The target is a bacterial protein containing a TonB C-terminal domain, and the sequence used here may represent just one domain of it. The site consists mostly of beta strands and loops, with a small contribution from a helix.

Target: MTNLALLPMPVPSKVRPYTLVAVFEVDEQGHAKLLHFNESKDASYNKKIRAMLAEIRFRPATKPDGTPVRDTTSIVAEARL

Starting antibody Fv: VH: EVQLVESGGGLVQPGGSLRLSCAASGFNVGDKAVHWVRQAPGKGLEWVAYILGLDNVKYYADSVKGRFTISADTSKNTAYLQMNSLRAEDTAVYYCARDAHYVVPGFRQLSRFDYWGQGTLVTVSS VL: DIQMTQSPSSLSASVGDRVTITCRASQSIYNSLAWYQQKPGKAPKLLIYSASTLQSGVPSRFSGSRSGTDFTLTISSLQPEDFATYYCQQYLNLPATFGQGTKVEIK

Predicted complex (target, then binder):
């Protein structure tokens, strides 16, 4: 089993099963803006998800010559049963 | 200059095995995911597998899971696709492609493919 | 899996024509869509990413747009080198999936 990034623990039973898909826009300086994620059924847990997502640090995408560009990317994290 | 060069394609009988190589230059295979995408003759594109070299994180399409193994050797800057139990429907040109984004450690990540190799033909025929 | 339904499967056009190709995603993919051009015997080439952003070195006659889950690639004035097959690809979630392709042929 590959240990990808984990959702905030503990994961409430009413949230499972849950696969987080979060979409970010990453600017030329590497600052990431959360555009959307598929919210869980638990509002308090969603606050923990947002806090975890805010801590992720990205490197900007680049042109072939190394110039940074703004782009979007998705990250995925799973709650196992 | 970013380049990807596939090799190892050929003719193989059903049930046989083949190993494809994807030699990368202009970037490190540990920094960006390397994907395999295949195209059957006269057909569209089908994603096959990816690997994050440093984390050894791997993911496979359902059509190849259990039969194909993706790997990477960062010292040779090369990704590999070991194909076992080959079937006629695996006949295709196999491309390796680079994910455009840098790997974020600890996360599965998907993006667009900004550089592709020239492809290598695999024919599975009795 | 996220299905991408691309249309038309082929079209015939003359040099100078405006060409429009569409893809529909089976669910919201936000702007996580790319367009590729592929000529016979060649690898795909990235044209558009993030639904509407032009890849470096791609001529400005190519453009992309989004309306909900519908995505459009437009070639404003078709050139001889644009006769090719075009694919959309979603990159929201694994597995990456492609449209079936649109072959653009000379009329």

Structures and binding effects alike come from modeling, and none has been tested experimentally. Numbering runs sequentially along each chain. Binder residues carry VH or VL, and unprefixed residues belong to the target. Each candidate is built on and compared with the template, the leading design at that point.

## Candidate 1: VH R108I + VL L92I

VH Arg108 sits in CDR-H3 and VL Leu92 in CDR-L3. The starting design cannot be placed reliably on the target, so their contacts are unknown. Should VH R108I + VL L92I count as a gain-of-binding variant?

Yes, it gains predicted binding and becomes the template. VH Ile108 rests against Val76 and hydrogen-bonds to it backbone to backbone. VL Ile92 meets Val23 while its backbone bonds to Ser74. Isoleucine plausibly suits these greasy strand surfaces, but neither substitution can be credited alone.

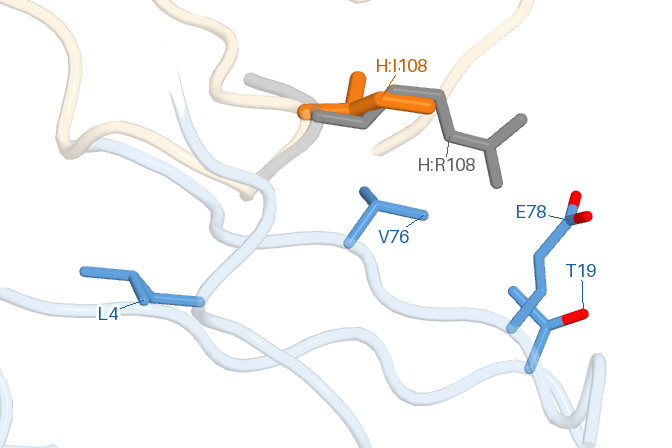
VH R108I near Leu4, Thr19, Val76 and Glu78, with the old side chain gray, the new one orange and target residues blue. Only one of the repeated predictions is pictured each time, with dashes for its possible hydrogen bonds; the text counts only contacts that most of the models share.

## Candidate 2: VH Y102V

VH Tyr102, in CDR-H3, leans on Arg59. Does VH Y102V retain, exceed or fall short of the template's binding?

It is predicted to fall short, and the complex no longer settles into a dependable arrangement. Valine may fit this loop position poorly, though there are no trustworthy contacts to show why.

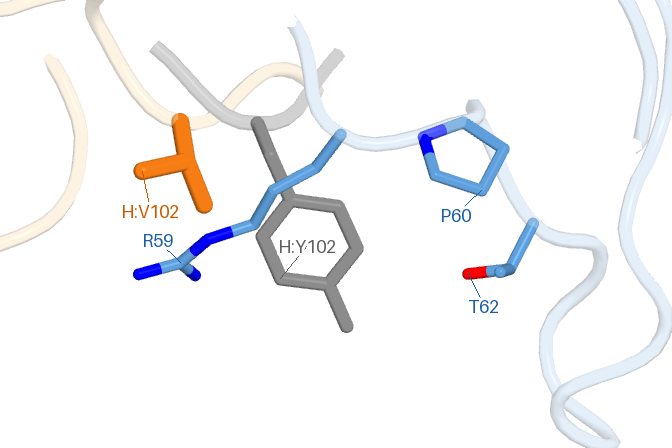
VH Y102V beside Arg59, Pro60 and Thr62.

## Candidate 3: VH Y102P

The template still has VH Tyr102 against Arg59. In what direction, if any, would VH Y102P move binding?

Sharply upward in the prediction, and this becomes the template. VH Pro102 touches Arg59, Pro60 and Ala61. Since the similarly small valine fares badly, the benefit probably comes from proline's ring, which restricts the backbone and may hold CDR-H3 in a matching shape.

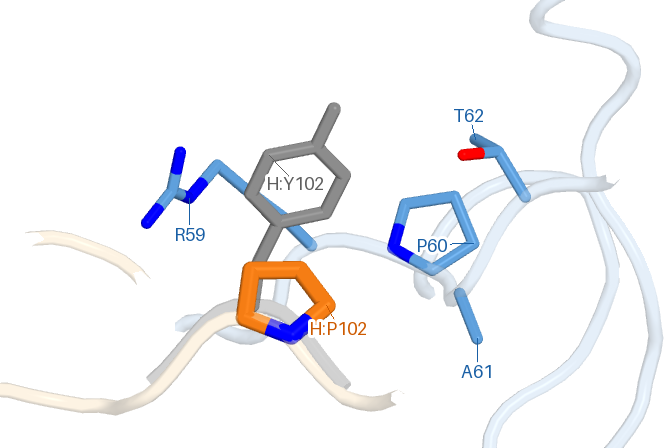
VH Y102P beside Arg59, Pro60, Ala61 and Thr62.

## Candidate 4: VL S32L

VL Ser32, in CDR-L1, hydrogen-bonds to Thr72. Is VL S32L a gain-of-binding variant?

Yes, modeled binding improves, and the substitution is carried forward. VL Leu32 spreads across Val23, Thr72, Thr73 and Ser74. VL Ile92 also reaches Val21, while VL Tyr49 loses Asp71. Burying more of the strand surface seems to outweigh the lost hydrogen bond.

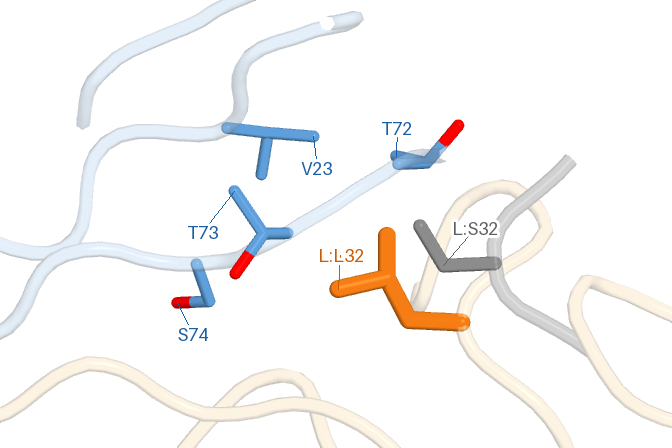
VL S32L with Val23, Thr72, Thr73 and Ser74.

## Candidate 5: VH I108F

VH Ile108 holds Val76 through packing and backbone bonding. Does VH I108F match, beat or trail the template?

It trails far behind in predicted binding. VH Phe108 keeps both interactions, but VH His101 loses Pro60 and VL Ser56 loses Pro64. The bulkier ring may shift how the whole Fv sits.

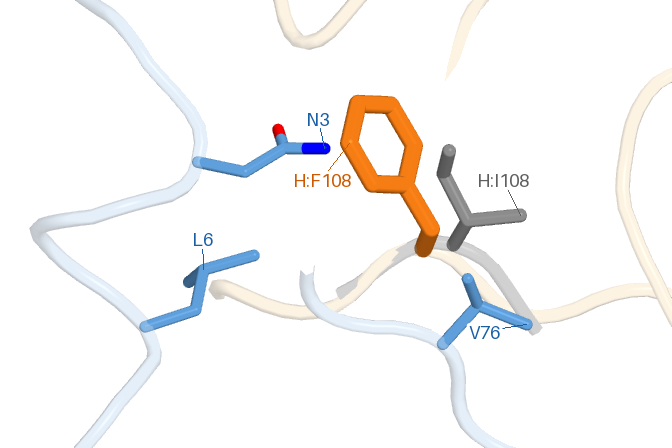
VH I108F near Asn3, Leu6 and Val76.

## Candidate 6: VH S111F + VH Y115F

In CDR-H3, VH Ser111 only grazes Thr73, as VH Tyr115 does Pro64. Which way, if at all, would VH S111F + VH Y115F move binding?

Steeply downward, the model predicts. VH Phe111 settles against Thr73 and VL Tyr30 gains Val23, while VH Phe115 has no lasting partner. The VH Asp31 salt bridge to Arg59 disappears, as does the VH His101 contact with Pro60. Those losses may outweigh the new packing, and either substitution could be responsible.

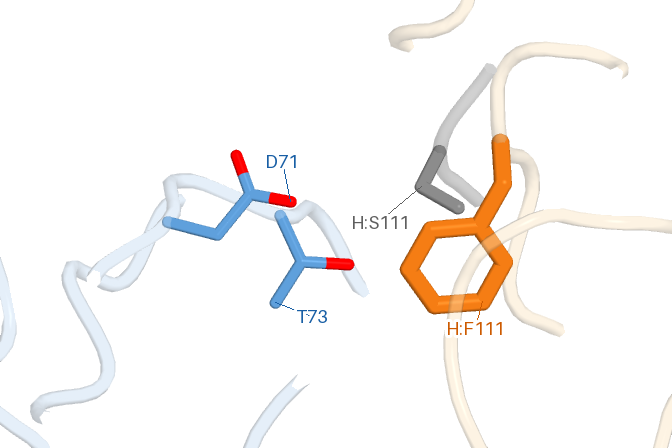
VH S111F near Asp71 and Thr73.

## Candidate 7: VH I108K

VH Ile108 lies against Val76, backbone bonded to backbone. Should VH I108K be considered a gain of binding?

No, it loses a great deal of predicted binding. VH Lys108 keeps the Val76 interactions and adds a salt bridge to Glu78, but VH His101 loses Pro60 and VL Ile92 loses Val21. The charge pair apparently cannot replace the fit of a compact, branched side chain.

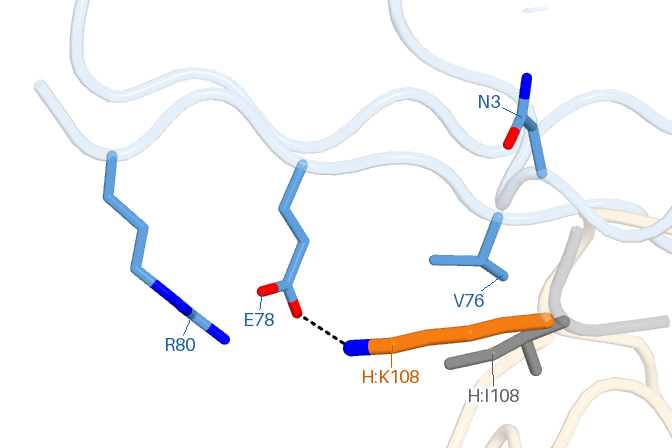
VH I108K near Asn3, Val76, Glu78 and Arg80.

## Candidate 8: VL L32K

VL Leu32 covers Val23 and the stretch from Thr72 to Ser74. Does VL L32K retain, exceed or fall short of the template's binding?

It falls far short in the prediction, with no credible docking arrangement. Burying a charge against this uncharged patch is probably costly.

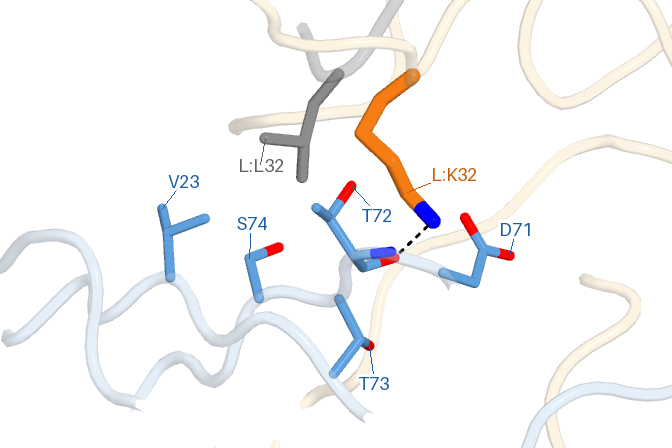
VL L32K near Val23 and Asp71 through Ser74.

## Candidate 9: VH G106L

VH Gly106, in CDR-H3, brushes Thr2, Asn3 and Leu6. In what direction, if any, would VH G106L move binding?

Strongly downward in the model, which can no longer place the Fv reliably. Leucine may crowd the target's N-terminus, or the loop may need a backbone shape that glycine adopts more easily.

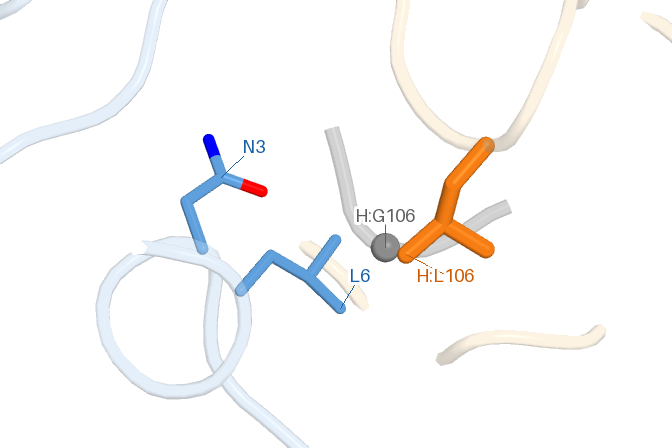
VH G106L laid onto the template's pose, near Asn3 and Leu6.

## Candidate 10: VH P105D

VH Pro105, also in CDR-H3, makes no persistent contact with the target. Does VH P105D qualify as a gain-of-binding variant?

No, predicted binding declines. VH Asp105 finds no partner either. The VH Val103 backbone gains a hydrogen bond to Arg59, but VH His101 loses Pro60. The effect looks indirect, perhaps a loosening of the loop.

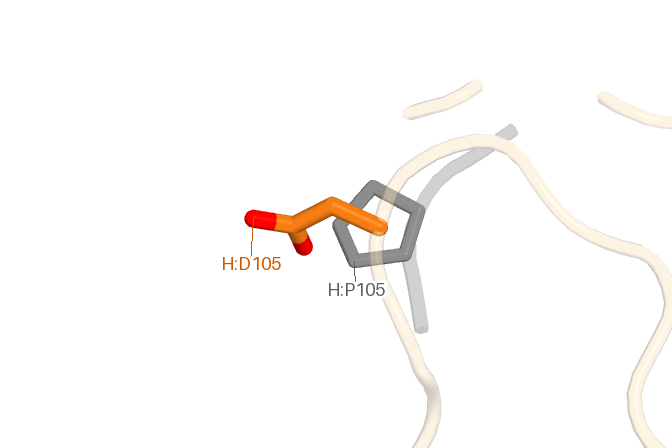
VH P105D, with no target residue close enough to draw.

## Candidate 11: VL N93L

VL Asn93, in CDR-L3, rests on Val21. Does VL N93L equal, surpass or lag the template?

It lags by a wide margin in predicted binding. VL Leu93 touches both Val21 and Val76, yet VH His101 loses Pro60. The local contacts do not explain so large a drop.

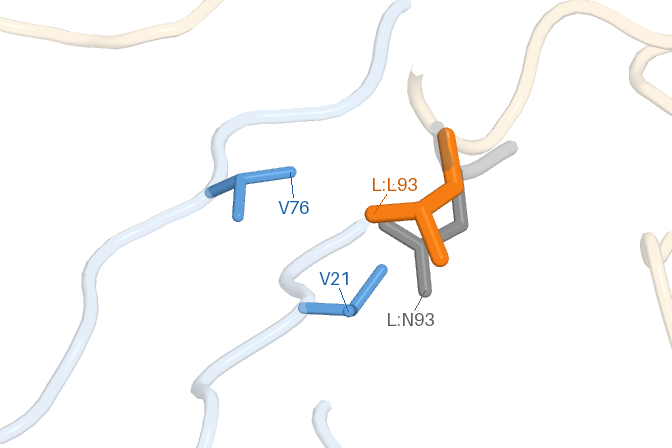
VL N93L beside Val21 and Val76.

## Candidate 12: VL N93F

VL Asn93 remains against Val21 in the template. Where, if anywhere, would VL N93F push binding?

Far downward, according to the model. VL Phe93 keeps Val21 and VL Tyr30 gains Val23, but VH Asp31 loses its Arg59 salt bridge and VH His101 leaves Pro60 and Ala61. Together with the leucine result, this suggests that a small polar residue here better preserves the Fv's overall seating.

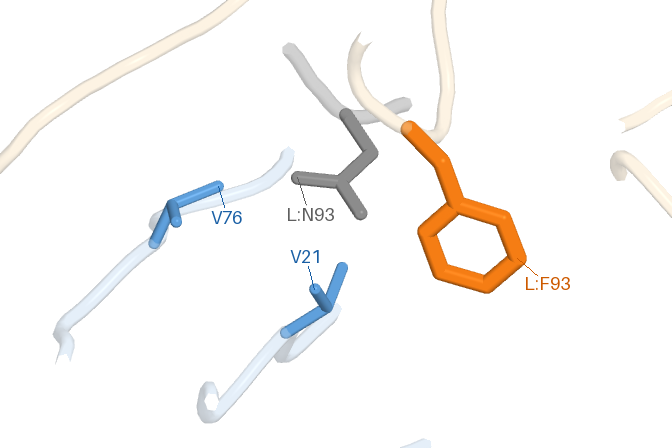
VL N93F beside Val21 and Val76.

## Candidate 13: VL Y91F

VL Tyr91, in CDR-L3, lightly touches Thr72 and Ser74. Should VL Y91F count as a gain of binding?

No, the predicted loss is large. The VL Phe91 backbone hydrogen-bonds to Ser74, while VL Asn93 loses Val21 and VH His101 loses Pro60. The missing hydroxyl may have helped organize the binder's loops, though the target contacts cannot establish that.

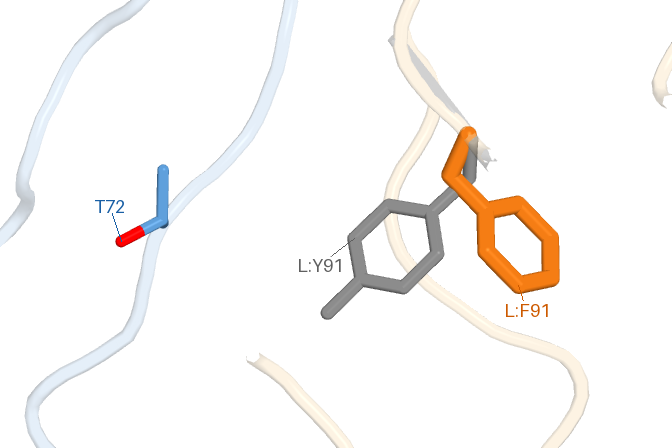
VL Y91F near Thr72.

## Candidate 14: VH V104W

VH Val104, in CDR-H3, nestles against Ile56 and Phe58. Does VH V104W retain, exceed or fall short of the template's binding?

It falls short in the prediction. VH Trp104 lies against Arg59 instead, and VH Phe107 loses Met52. Tryptophan appears too large for the hydrophobic niche that valine fills.

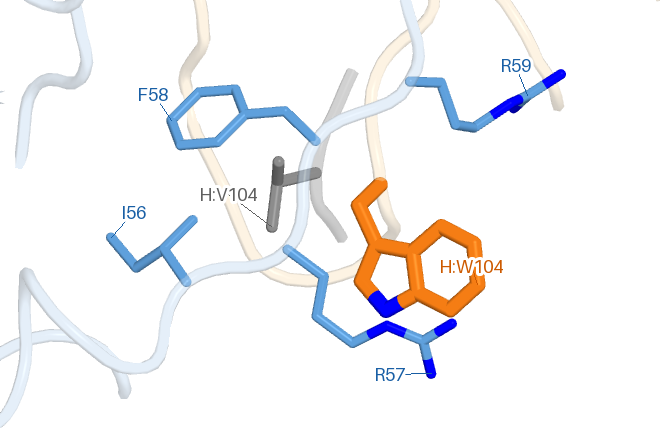
VH V104W near Ile56, Arg57, Phe58 and Arg59.

## Candidate 15: VL I92D

VL Ile92 contacts Val21 and Val23, with its backbone bonded to Ser74. In what direction, if any, would VL I92D move binding?

Sharply downward in the model, leaving the binding geometry uncertain. Aspartate probably gives up the hydrophobic packing and puts a charge against valines that cannot compensate for it.

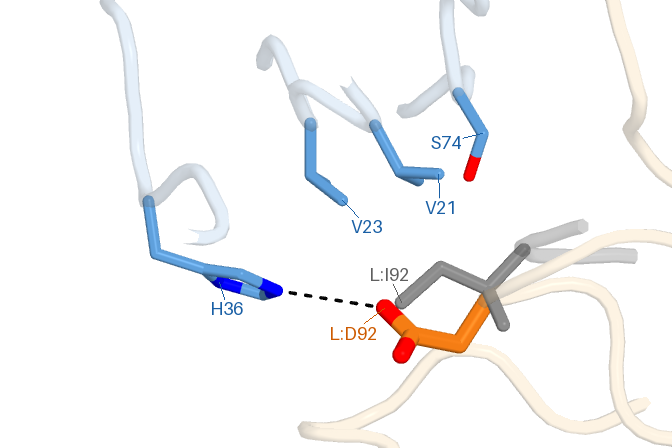
VL I92D near Val21, Val23, His36 and Ser74.

## Candidate 16: VH I108W

VH Ile108 pairs with the Val76 backbone and rests against that residue. Is VH I108W a gain-of-binding variant?

No, predicted binding drops heavily. VH Trp108 still touches Val76 but loses the backbone bond. VH Asp31 also parts from Arg59, VH His101 from Pro60 and VH Val104 from Ile56. As with phenylalanine and lysine, a longer side chain seems to unseat other parts of the interface.

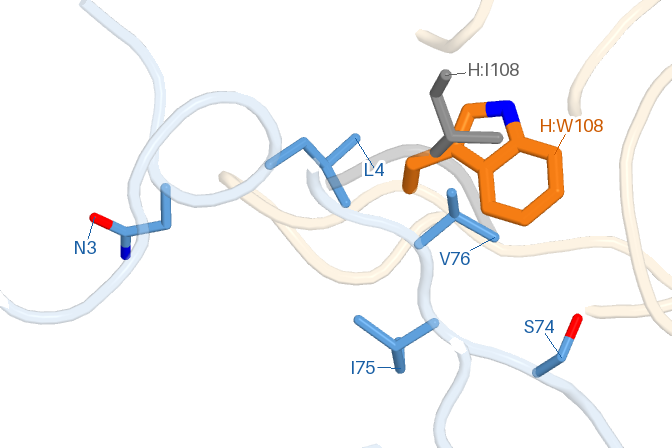
VH I108W near Asn3, Leu4, Ser74, Ile75 and Val76.

## Candidate 17: VH D55N

VH Asp55, in CDR-H2, has no consistent target partner. Does VH D55N match, beat or trail the template?

It beats it in predicted binding and becomes the template. VH Asn55 just grazes Asn3, and VH His101 gains a hydrogen bond to the Arg59 backbone. Removing a charge at the rim may ease the approach, though the faint direct contact explains little.

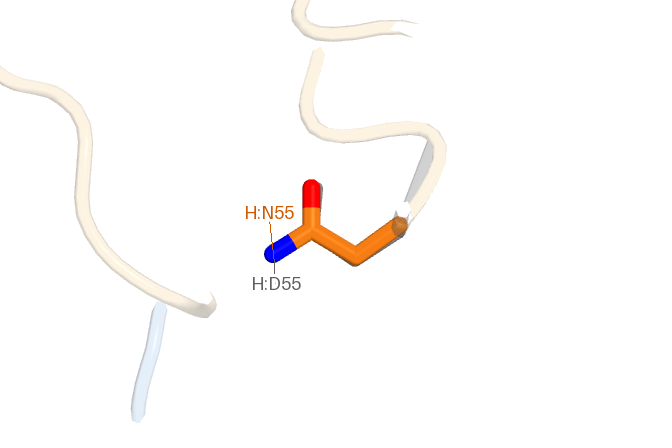
VH D55N, with no target residue close enough to draw.

## The resulting design

Candidate 17 is the best overall, combining VH D55N + VH Y102P + VH R108I + VL S32L + VL L92I. Its predicted binding is far better than the starting design's, and its interface is modeled with confidence.

Final Fv: VH: EVQLVESGGGLVQPGGSLRLSCAASGFNVGDKAVHWVRQAPGKGLEWVAYILGLNNVKYYADSVKGRFTISADTSKNTAYLQMNSLRAEDTAVYYCARDAHPVVPGFIQLSRFDYWGQGTLVTVSS VL: DIQMTQSPSSLSASVGDRVTITCRASQSIYNLLAWYQQKPGKAPKLLIYSASTLQSGVPSRFSGSRSGTDFTLTISSLQPEDFATYYCQQYINLPATFGQGTKVEIK

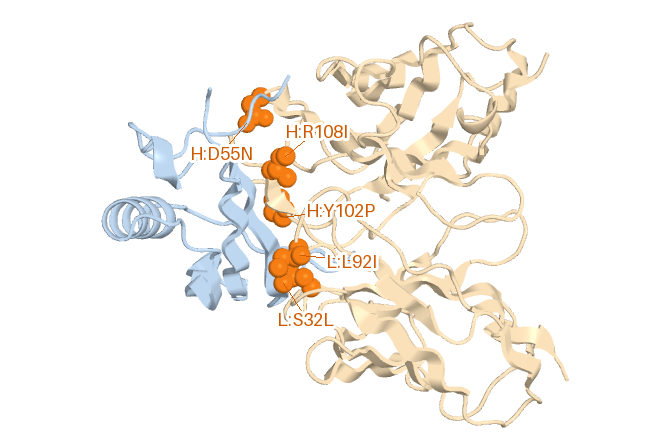
The final complex, with the target pale blue, the binder pale orange and side chains that differ from the start as orange spheres.

## What this target wants

The predictions favor backbone hydrogen bonds along the strand from Asp71 to Glu78, supported by aliphatic side chains. VH Ile108 pairs with Val76 and VH Leu110 with Ser74, while VL Leu32 and VL Ile92 cover the adjoining patch around Val21 and Val23. A small hydrophobe at VH 104 and the aromatic VH Phe107 engage the surface formed by Met52, Ile56, Phe58, Ile75 and Ala77.

At the loop from Arg59 to Ala61, the models favor proline at VH 102 beside VH His101, whose Pro60 contact vanishes in many weaker candidates. Polar anchors complete the interface, with salt bridges from VH Asp31 to Arg59 and VH Arg112 to Asp71, and hydrogen bonds from VH Gln109 to Thr73, VL Tyr30 to His36 and VL Asn31 to Thr72.

The predictions also favor asparagine at VH 55 and keeping VH Pro105, VH Gly106, VL Tyr91 and VL Asn93. They argue against lysine at VL 32 or VH 108, aspartate at VL 92, and large aromatics at VH 104 or VH 108. A new local contact often comes with lost contacts elsewhere, so side chains that fit without disturbing the rest of the interface fare best in the models.